The target is a DUF3892 domain-containing protein: MATTIKCTARRMASGAAHEHISHLWWDRVEQSGKVLESGVCTREEMVAYIEKNGNASVWCPDRNPQLQGAWVHVHSNGRIKYVQTVADGRKTDNLLSLPQK

The starting nanobody, numbered sequentially along its chain: EVQLVESGGRLVRTGGSLRLSCAASGYLFSEYAMGWFRQAPGKEREVVAAISGSGGTTWYADSVKGRFTISRDNAKNTVYLQMNSLKPEDTAVYYCARKGPFERGINKLEDYGYWGQGTQVTVSS

A model of the two together, with the target as the first chain:
């Protein structure tokens, strides 16, 4: 049964922008929403995962639980790669609304 | 960057005991499962024991159950392997390893992505 990675929490280092996310907590979920396992990774590990598994593999819920979440994509600022959600071709801030740990 | 440094390996007699340590740095230690592996000359590296990030779940290879104990001290960023009732068959280089971030298991070689350099344990008859 197909599963995806749902982002659930974040840790920040040295700033407040997406490139300053240092770690992401996640759940592996079925389409039903059932959580199979949970974990944590660094920004770099999340970048590598998305680059391997594609843009339909990791998502982040909206701050408003009544709204659809968004897929997480890899971006670059020229110095580092980082992650940010994209919906309808536009970058969105779903990851920055996650609880901080 | 993830760094794992094993220590404590030495020569011991059959029936003896030895405690290995693995000092970890460069990551959120308590969030990741850790494992001890071993490799004898000419053999494949094999999992010996594994422990969850919290320390609440452990796993042991059948060959070491009842003799070896894995533990961790999350305040000191250190994983231990207490080895009792040592046998010549336990002679190997012992490696500390950190679980990969998206791997589902803790008891297979492919579940681990970061490795120390190893510490030699030699058990004499």
């Amino acid at each position: 049964m197909a599963t995806t990675i749902k982002c659930t929490a974040r840790r920040m280092a040295s700033g407040a922008a997406h490139e300053h996310i240092s770690h992401l907590w996640w759940d592996r979920v079925e389409q039903s929403g059932k959580v199979l396992e949970s974990g944590v990774c660094t920004r770099e590990e999340m970048v590598a995962y998305i680059e391997k598994n594609g843009n339909a593999s990791v998502w982040c819920p909206d701050r408003n639980p009544q709204l659809q979440g968004a897929w997480v994509h890899v971006h670059s600022n020229g110095r580092i790669k980082y992650v940010q959600t994209v919906a309808d071709g536009r970058k969105t801030d779903n990851l920055l609304s996650l609880p901080q740990k | 960057e993830v760094q794992l440094v094993e220590s404590g390996g030495r020569l011991v007699r059959t029936g003896g005991s030895l405690r290995l340590s693995c000092a970890a740095s460069g990551y959120l230690f308590s969030e990741y499962a850790m494992g001890w592996f071993r490799q004898a000359p000419g053999k494949e590296r094999e999992v010996v024991a594994a422990i969850s990030g919290s320390g609440g779940t452990t796993w042991y290879a059948d060959s070491v159950k009842g003799r070896f104990t894995i533990s961790r001290d999350n305040a000191k960023n250190t994983v231990y392997l207490q080895m009792n009732s040592l046998k010549p068959e336990d002679t190997a280089v012992y490696y500390c390893a950190r679980k990969g971030p998206f791997e589902r298991g803790i008891n297979k070689l492919e579940d681990y992505g970061y490795w120390g350099q190893g510490t030699q344990v030699t058990v004499s008859s």

All structures and changes in affinity here are computed predictions, not measurements.

## Trial 1: F102N

The starting nanobody is the first template. Its F102, in CDR3, lies against target I5, W26, C41, M46 and Y49, and its backbone hydrogen-bonds to target R28. With asparagine there, predicted affinity falls. The variant cannot be placed reliably, but a small polar amide is probably a poor substitute for a ring among such hydrophobic neighbors.

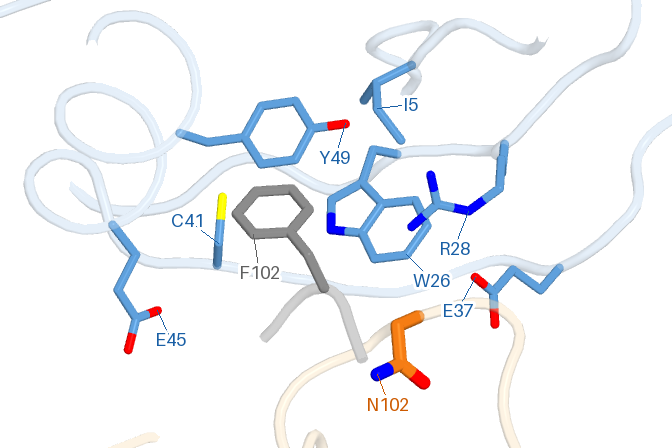
F102N laid onto the template's pose, with the old side chain gray, the new one orange, and target residues including I5, W26 and Y49 blue. Only one of the repeated predictions is pictured each time, with dashes for its possible hydrogen bonds; the text counts only contacts that most of the models share.

## Trial 2: R104Y

R104 of CDR3 forms a salt bridge with target E37 while resting against the like-charged target R28. Tyrosine leaves predicted affinity essentially unchanged, so the template keeps arginine. The ring contacts target L36 and E37, and this packing, along with relief from repulsion, may offset the lost salt bridge.

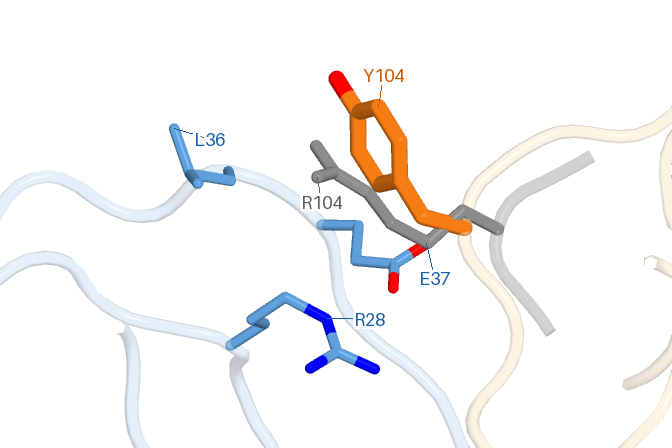
R104Y beside target R28, L36 and E37.

## Trial 3: L28E

Glutamate replaces the binder's L28, a CDR1 residue touching R11, H23 and W25 on the target's strands. Predicted affinity falls, and no dependable pose emerges. Although target R11 offers a positive charge, this patch seems to prefer leucine's nonpolar surface to a carboxylate.

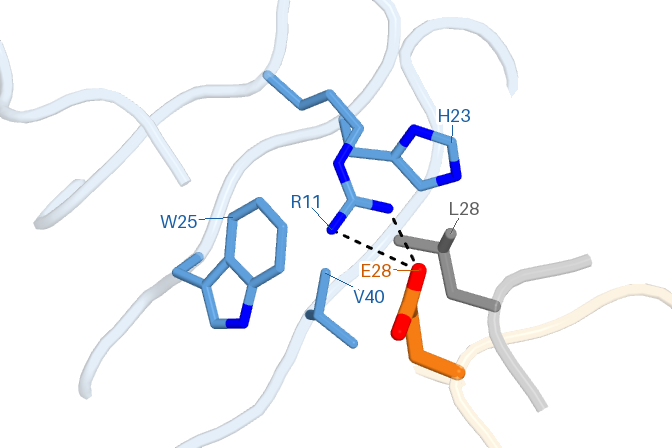
L28E with target R11, H23, W25 and V40.

## Trial 4: D111N

This mutation neutralizes a CDR3 aspartate that has no consistent contact with the target. Predicted affinity rises sharply, and the variant becomes the template.

N111 makes no lasting contact either. Elsewhere, target E45 gains a hydrogen bond from binder Y32 and loses one from binder Y114, an exchange that hardly explains so large an effect. Removing a negative charge might ease the approach to target E37 and E45, or alter how the loop settles.

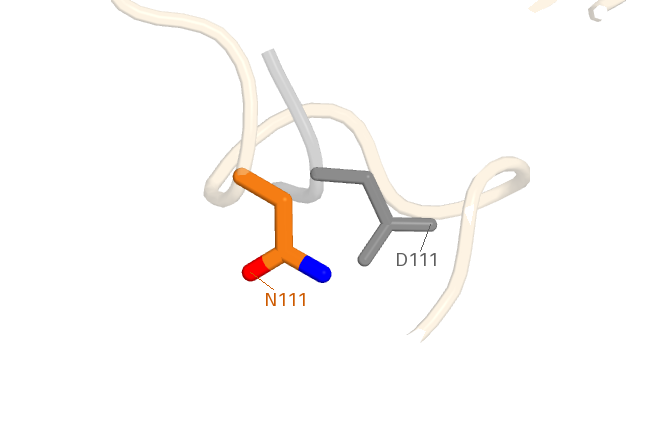
D111N, with no target residue near enough to draw.

## Trial 5: P101W and F102M

Two CDR3 neighbors change together: P101, which sits against target C41 and E45, and F102, in the hydrophobic patch. The result is a steep fall in predicted affinity, with no trustworthy pose. Tryptophan adds bulk and removes proline's backbone restraint, while methionine gives up the flat ring. Either could be responsible.

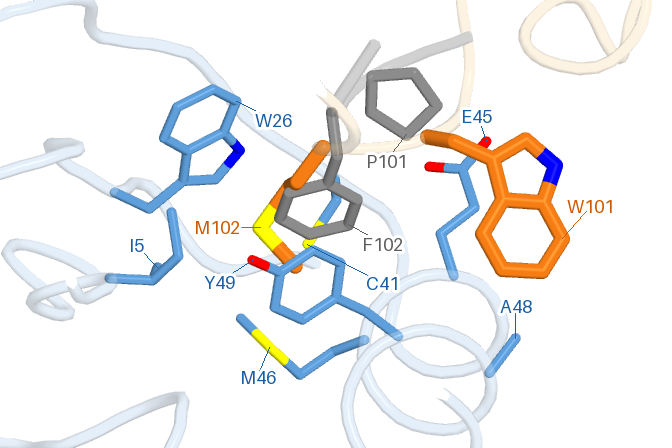
P101W and F102M among target residues including W26, C41, E45 and Y49.

## Trial 6: Y32R

In the template, Y32 of CDR1 leans on target V40 and hydrogen-bonds to target E45. Swapping it for arginine makes predicted affinity fall. R32 forms a salt bridge with E45 but leaves V40, and binder R104 stops packing against target E37. The new charge pair apparently does not repay the lost packing.

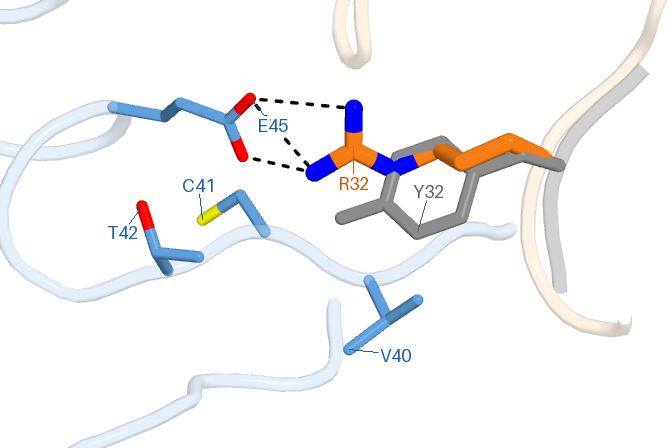
Y32R near target V40, C41, T42 and E45.

## Trial 7: Y32W and F102Y

Both positions stay aromatic here. Binder Y32, against target V40 and E45, gets a larger ring system, and binder F102 gets a hydroxyl in the hydrophobic patch. Predicted affinity falls a long way. The pose is too uncertain to read, so crowding at 32 and a poorly accommodated hydroxyl at 102 both remain possible.

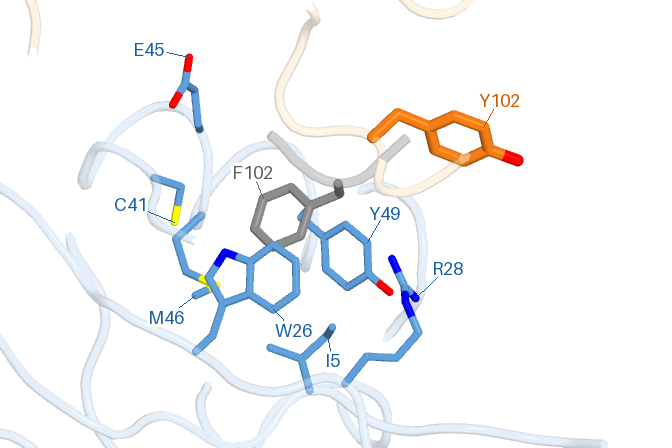
F102Y laid onto the template's pose, with target residues including I5, W26, M46 and Y49.

## Trial 8: Y32L and R98K

These binder residues share target E45: Y32 hydrogen-bonds to it while touching target V40, and R98 of CDR3 forms a salt bridge with it. With leucine and lysine in their places, predicted affinity falls sharply. K98 keeps the salt bridge, whereas L32 has no stable contact. That casts suspicion on the leucine, though this trial cannot separate the two.

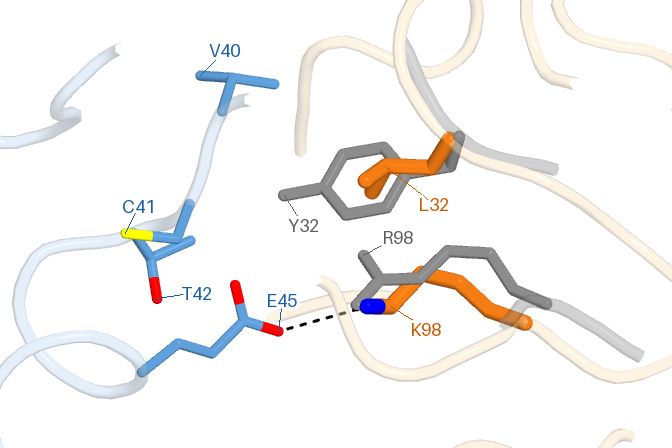
Y32L and R98K with target V40, C41, T42 and E45.

## Trial 9: F102L

Leucine puts a smaller, aliphatic side chain where binder F102 meets target I5, W26, C41, M46 and Y49. There is a large fall in predicted affinity.

L102 reaches all the same residues and keeps the backbone hydrogen bond. However, binder L28 comes away from target R11, H23 and W25, while binder E103 gains a salt bridge with target K52. Perhaps leucine fills the patch less completely and the nanobody shifts in response. Touching the same residues need not mean fitting them equally well.

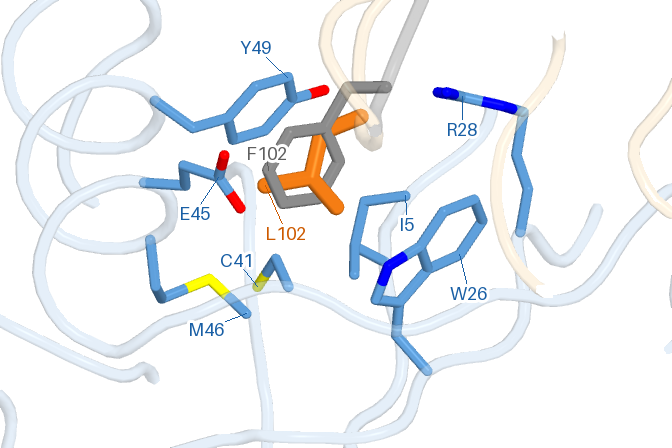
F102L among target residues including I5, W26, C41, M46 and Y49.

## Trial 10: Y32L and P101R

Leucine again replaces binder Y32, the partner of target V40 and E45, and arginine replaces binder P101, next to target C41 and E45. Predicted affinity falls heavily, and the complex has no well-defined arrangement. Arginine could in principle pair with E45, but lost tyrosine contacts or a looser CDR3 may outweigh any such benefit.

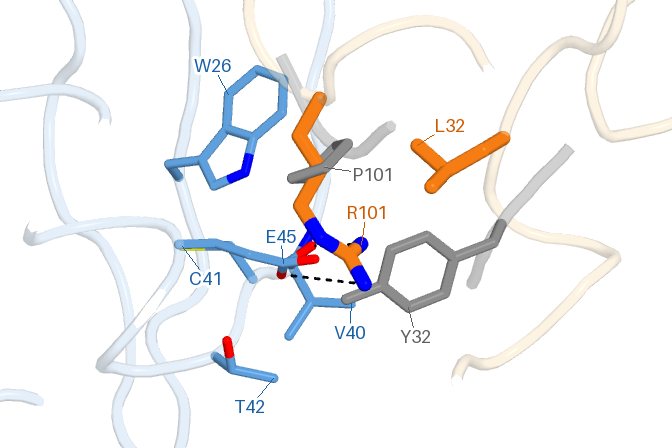
Y32L and P101R near target W26, V40, C41, T42 and E45.

## Trial 11: L28W and R104G

Binder L28, against target R11, H23 and W25, grows to tryptophan, while binder R104 loses the side chain that meets target R28 and E37. Together they produce a steep fall in predicted affinity. Without a reliable pose the cause stays open: the indole may be too bulky, and glycine both removes a salt bridge and adds flexibility.

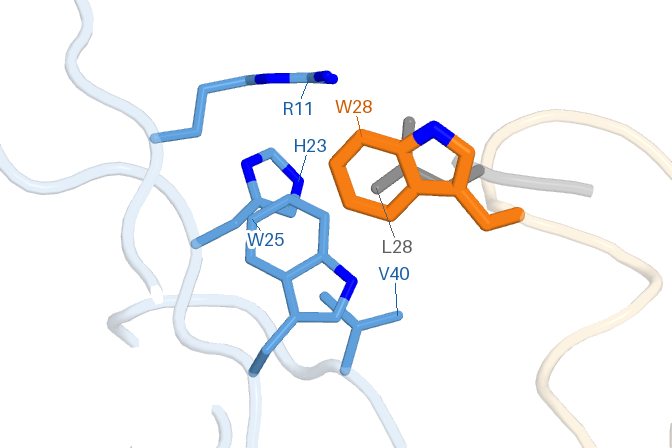
L28W with target R11, H23, W25 and V40.

## Trial 12: G56D and R104E

Acidic residues go in at G56 of CDR2, which has no regular target partner, and at binder R104, beside target R28 and E37. Predicted affinity falls sharply.

D56 stays out of steady contact. E104 reverses the earlier arrangement, forming a salt bridge with R28 and facing a like charge in E37. Since tyrosine is tolerated at 104 in trial 2, losing arginine is probably not the whole explanation. Added negative charge is a plausible cause, from either mutation or both.

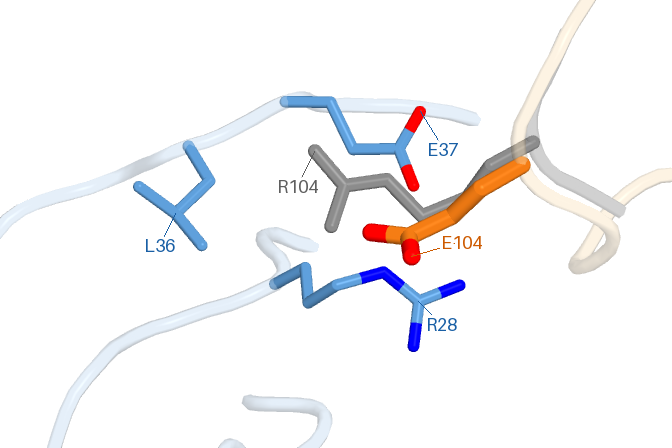
R104E beside target R28, L36 and E37.

## Trial 13: Y32L

Now leucine alone replaces binder Y32, with its packing against target V40 and hydrogen bond to target E45. The fall in predicted affinity is large.

L32 only grazes V40, and the rest of CDR1 readjusts. Y27 meets target H23, L28 trades target R11 for V40, and E31 gains a hydrogen bond to target W25. Leucine seems to lack both tyrosine's reach and the polar end that lets arginine partly compensate. This mutation could by itself account for trials 8 and 10, so those say little about R98K or P101R.

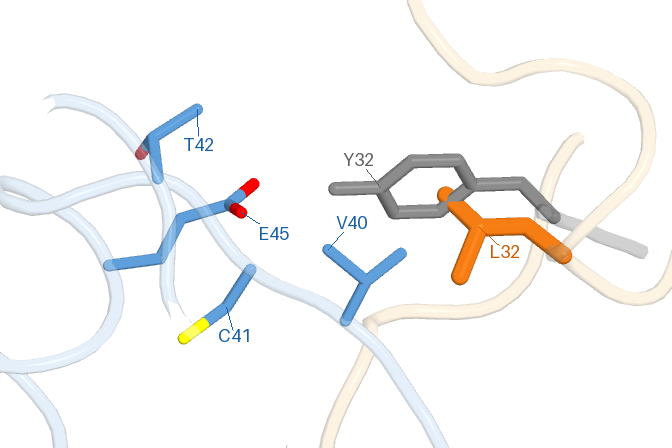
Y32L near target V40, C41, T42 and E45.

## Trial 14: G53K and S54N

Neither G53 nor S54, both in CDR2, touches the target consistently. With lysine and asparagine there, predicted affinity rises, and both mutations join D111N in the template.

K53 hydrogen-bonds to the backbone of target S38, while N54 finds no steady partner. Binder L28 loses target R11 and H23, and binder Y32 loses its hydrogen bond to target E45, so those contacts appear dispensable here. The new bond and an extra positive charge could explain the gain, but neither mutation is tested alone.

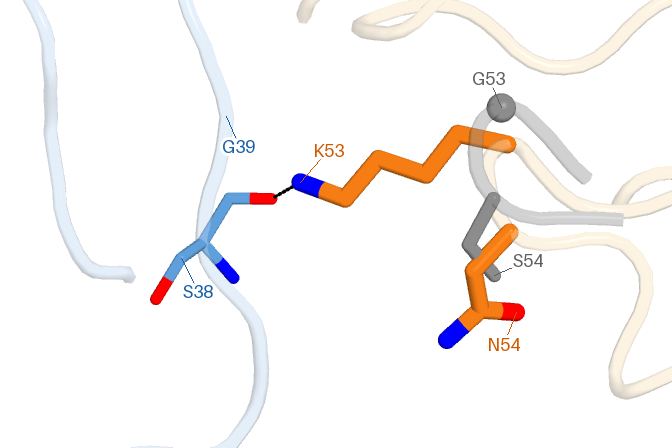
G53K and S54N with target S38 and G39.

## Trial 15: Y114R

Y114 of CDR3, which only brushes target E45, becomes arginine. Predicted affinity holds about level, and the template is unchanged. R114 makes no persistent contact, which suggests that positive charge does not help regardless of where it is placed.

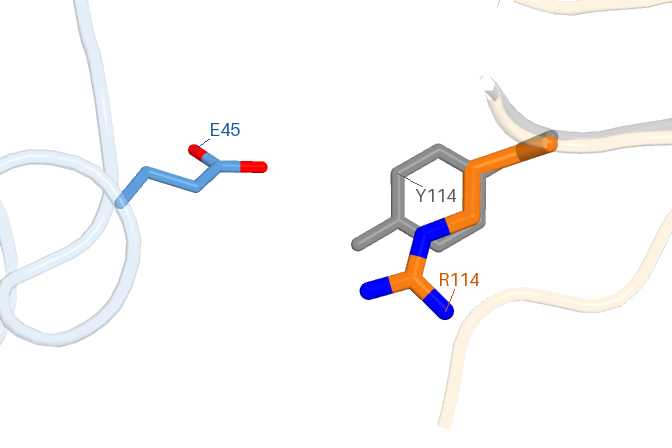
Y114R and target E45.

## Trial 16: E31F and K53T

E31 of CDR1 hydrogen-bonds to target W25 and touches target V40, and binder K53 bonds to the backbone of target S38. When they become phenylalanine and threonine, predicted affinity falls.

F31 lies against target H23, W25 and V40, but T53 has no stable contact. Binder L28 moves from target W25 to H23, and binder Y32 exchanges packing against target V40 for packing and a hydrogen bond with E45. The added nonpolar contact seems not to make up for the bonds lost at 31 and 53, though each mutation's share is unknown.

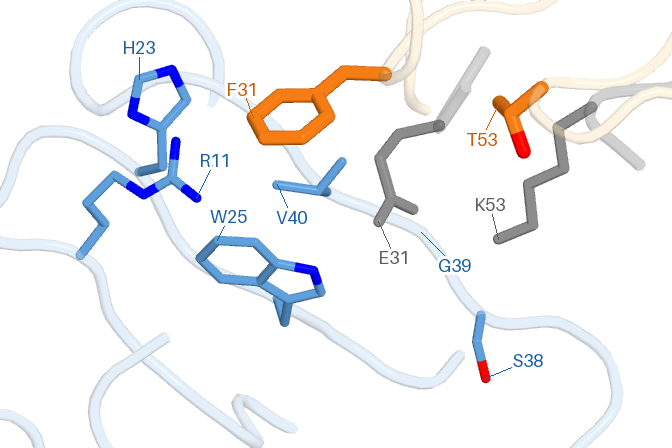
E31F and K53T with target residues including H23, W25, S38 and V40.

## Trial 17: P101V and R104Y

Valine replaces binder P101, against target C41 and E45, and tyrosine replaces binder R104, which touches target R28 and pairs with E37. Predicted affinity falls steeply.

V101 contacts target W26 and C41, and Y104 lies along target R28, L36 and E37. Binder E31 and K53 gain packing against target W25 and S38 respectively, and binder K99 pairs with E37, but the salt bridge from binder R98 to target E45 is gone. Because R104Y is neutral on the earlier template, valine reshaping the loop is the likelier cause, although the combination may matter.

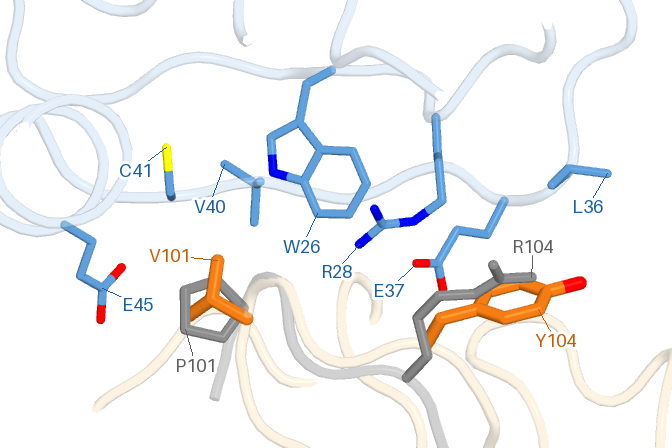
P101V and R104Y among target residues including W26, R28, E37, C41 and E45.

## The final design

The best design is the trial 14 variant, carrying G53K, S54N and D111N: EVQLVESGGRLVRTGGSLRLSCAASGYLFSEYAMGWFRQAPGKEREVVAAISKNGGTTWYADSVKGRFTISRDNAKNTVYLQMNSLKPEDTAVYYCARKGPFERGINKLENYGYWGQGTQVTVSS

Its predicted affinity is far above that of the starting nanobody, and its interface is modelled with moderate confidence.

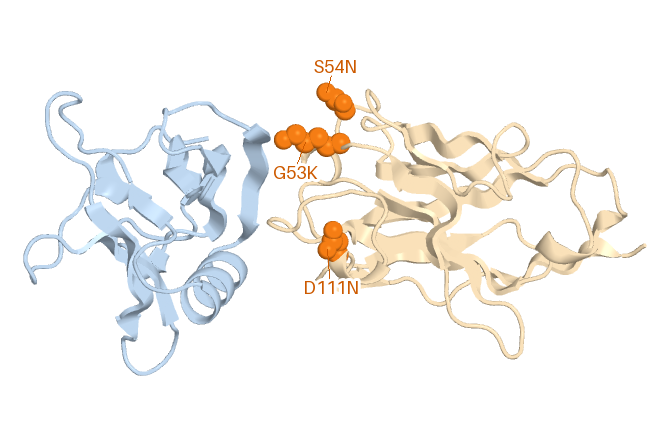
The final complex, with the target pale blue, the binder pale orange and the side chains that differ from the start as orange spheres.

## What this target wants

The predictions favor an interface built around phenylalanine at binder position 102, set against target I5, W26, C41, M46 and Y49. Neither asparagine nor leucine replaces it. Beside it, the best design keeps P101 against target C41 and E45, and R98 paired with E45, although neither position is varied alone.

In CDR1 they favor tyrosine at 32, over target V40, rather than arginine or especially leucine. Leucine is preferred to glutamate at 28, against target W25, which also hydrogen-bonds to binder E31. In CDR2, the favored pair is K53 with N54, the lysine reaching the backbone of target S38. Binder positions 104 and 114 each accept arginine or tyrosine as single changes.

The largest predicted gain comes from neutral asparagine in place of aspartate at 111, outside the direct contacts. Overall, the predictions argue against adding acidic residues to these loops, disturbing the P101–F102 segment, or trading the rings at 32 and 102 for smaller side chains.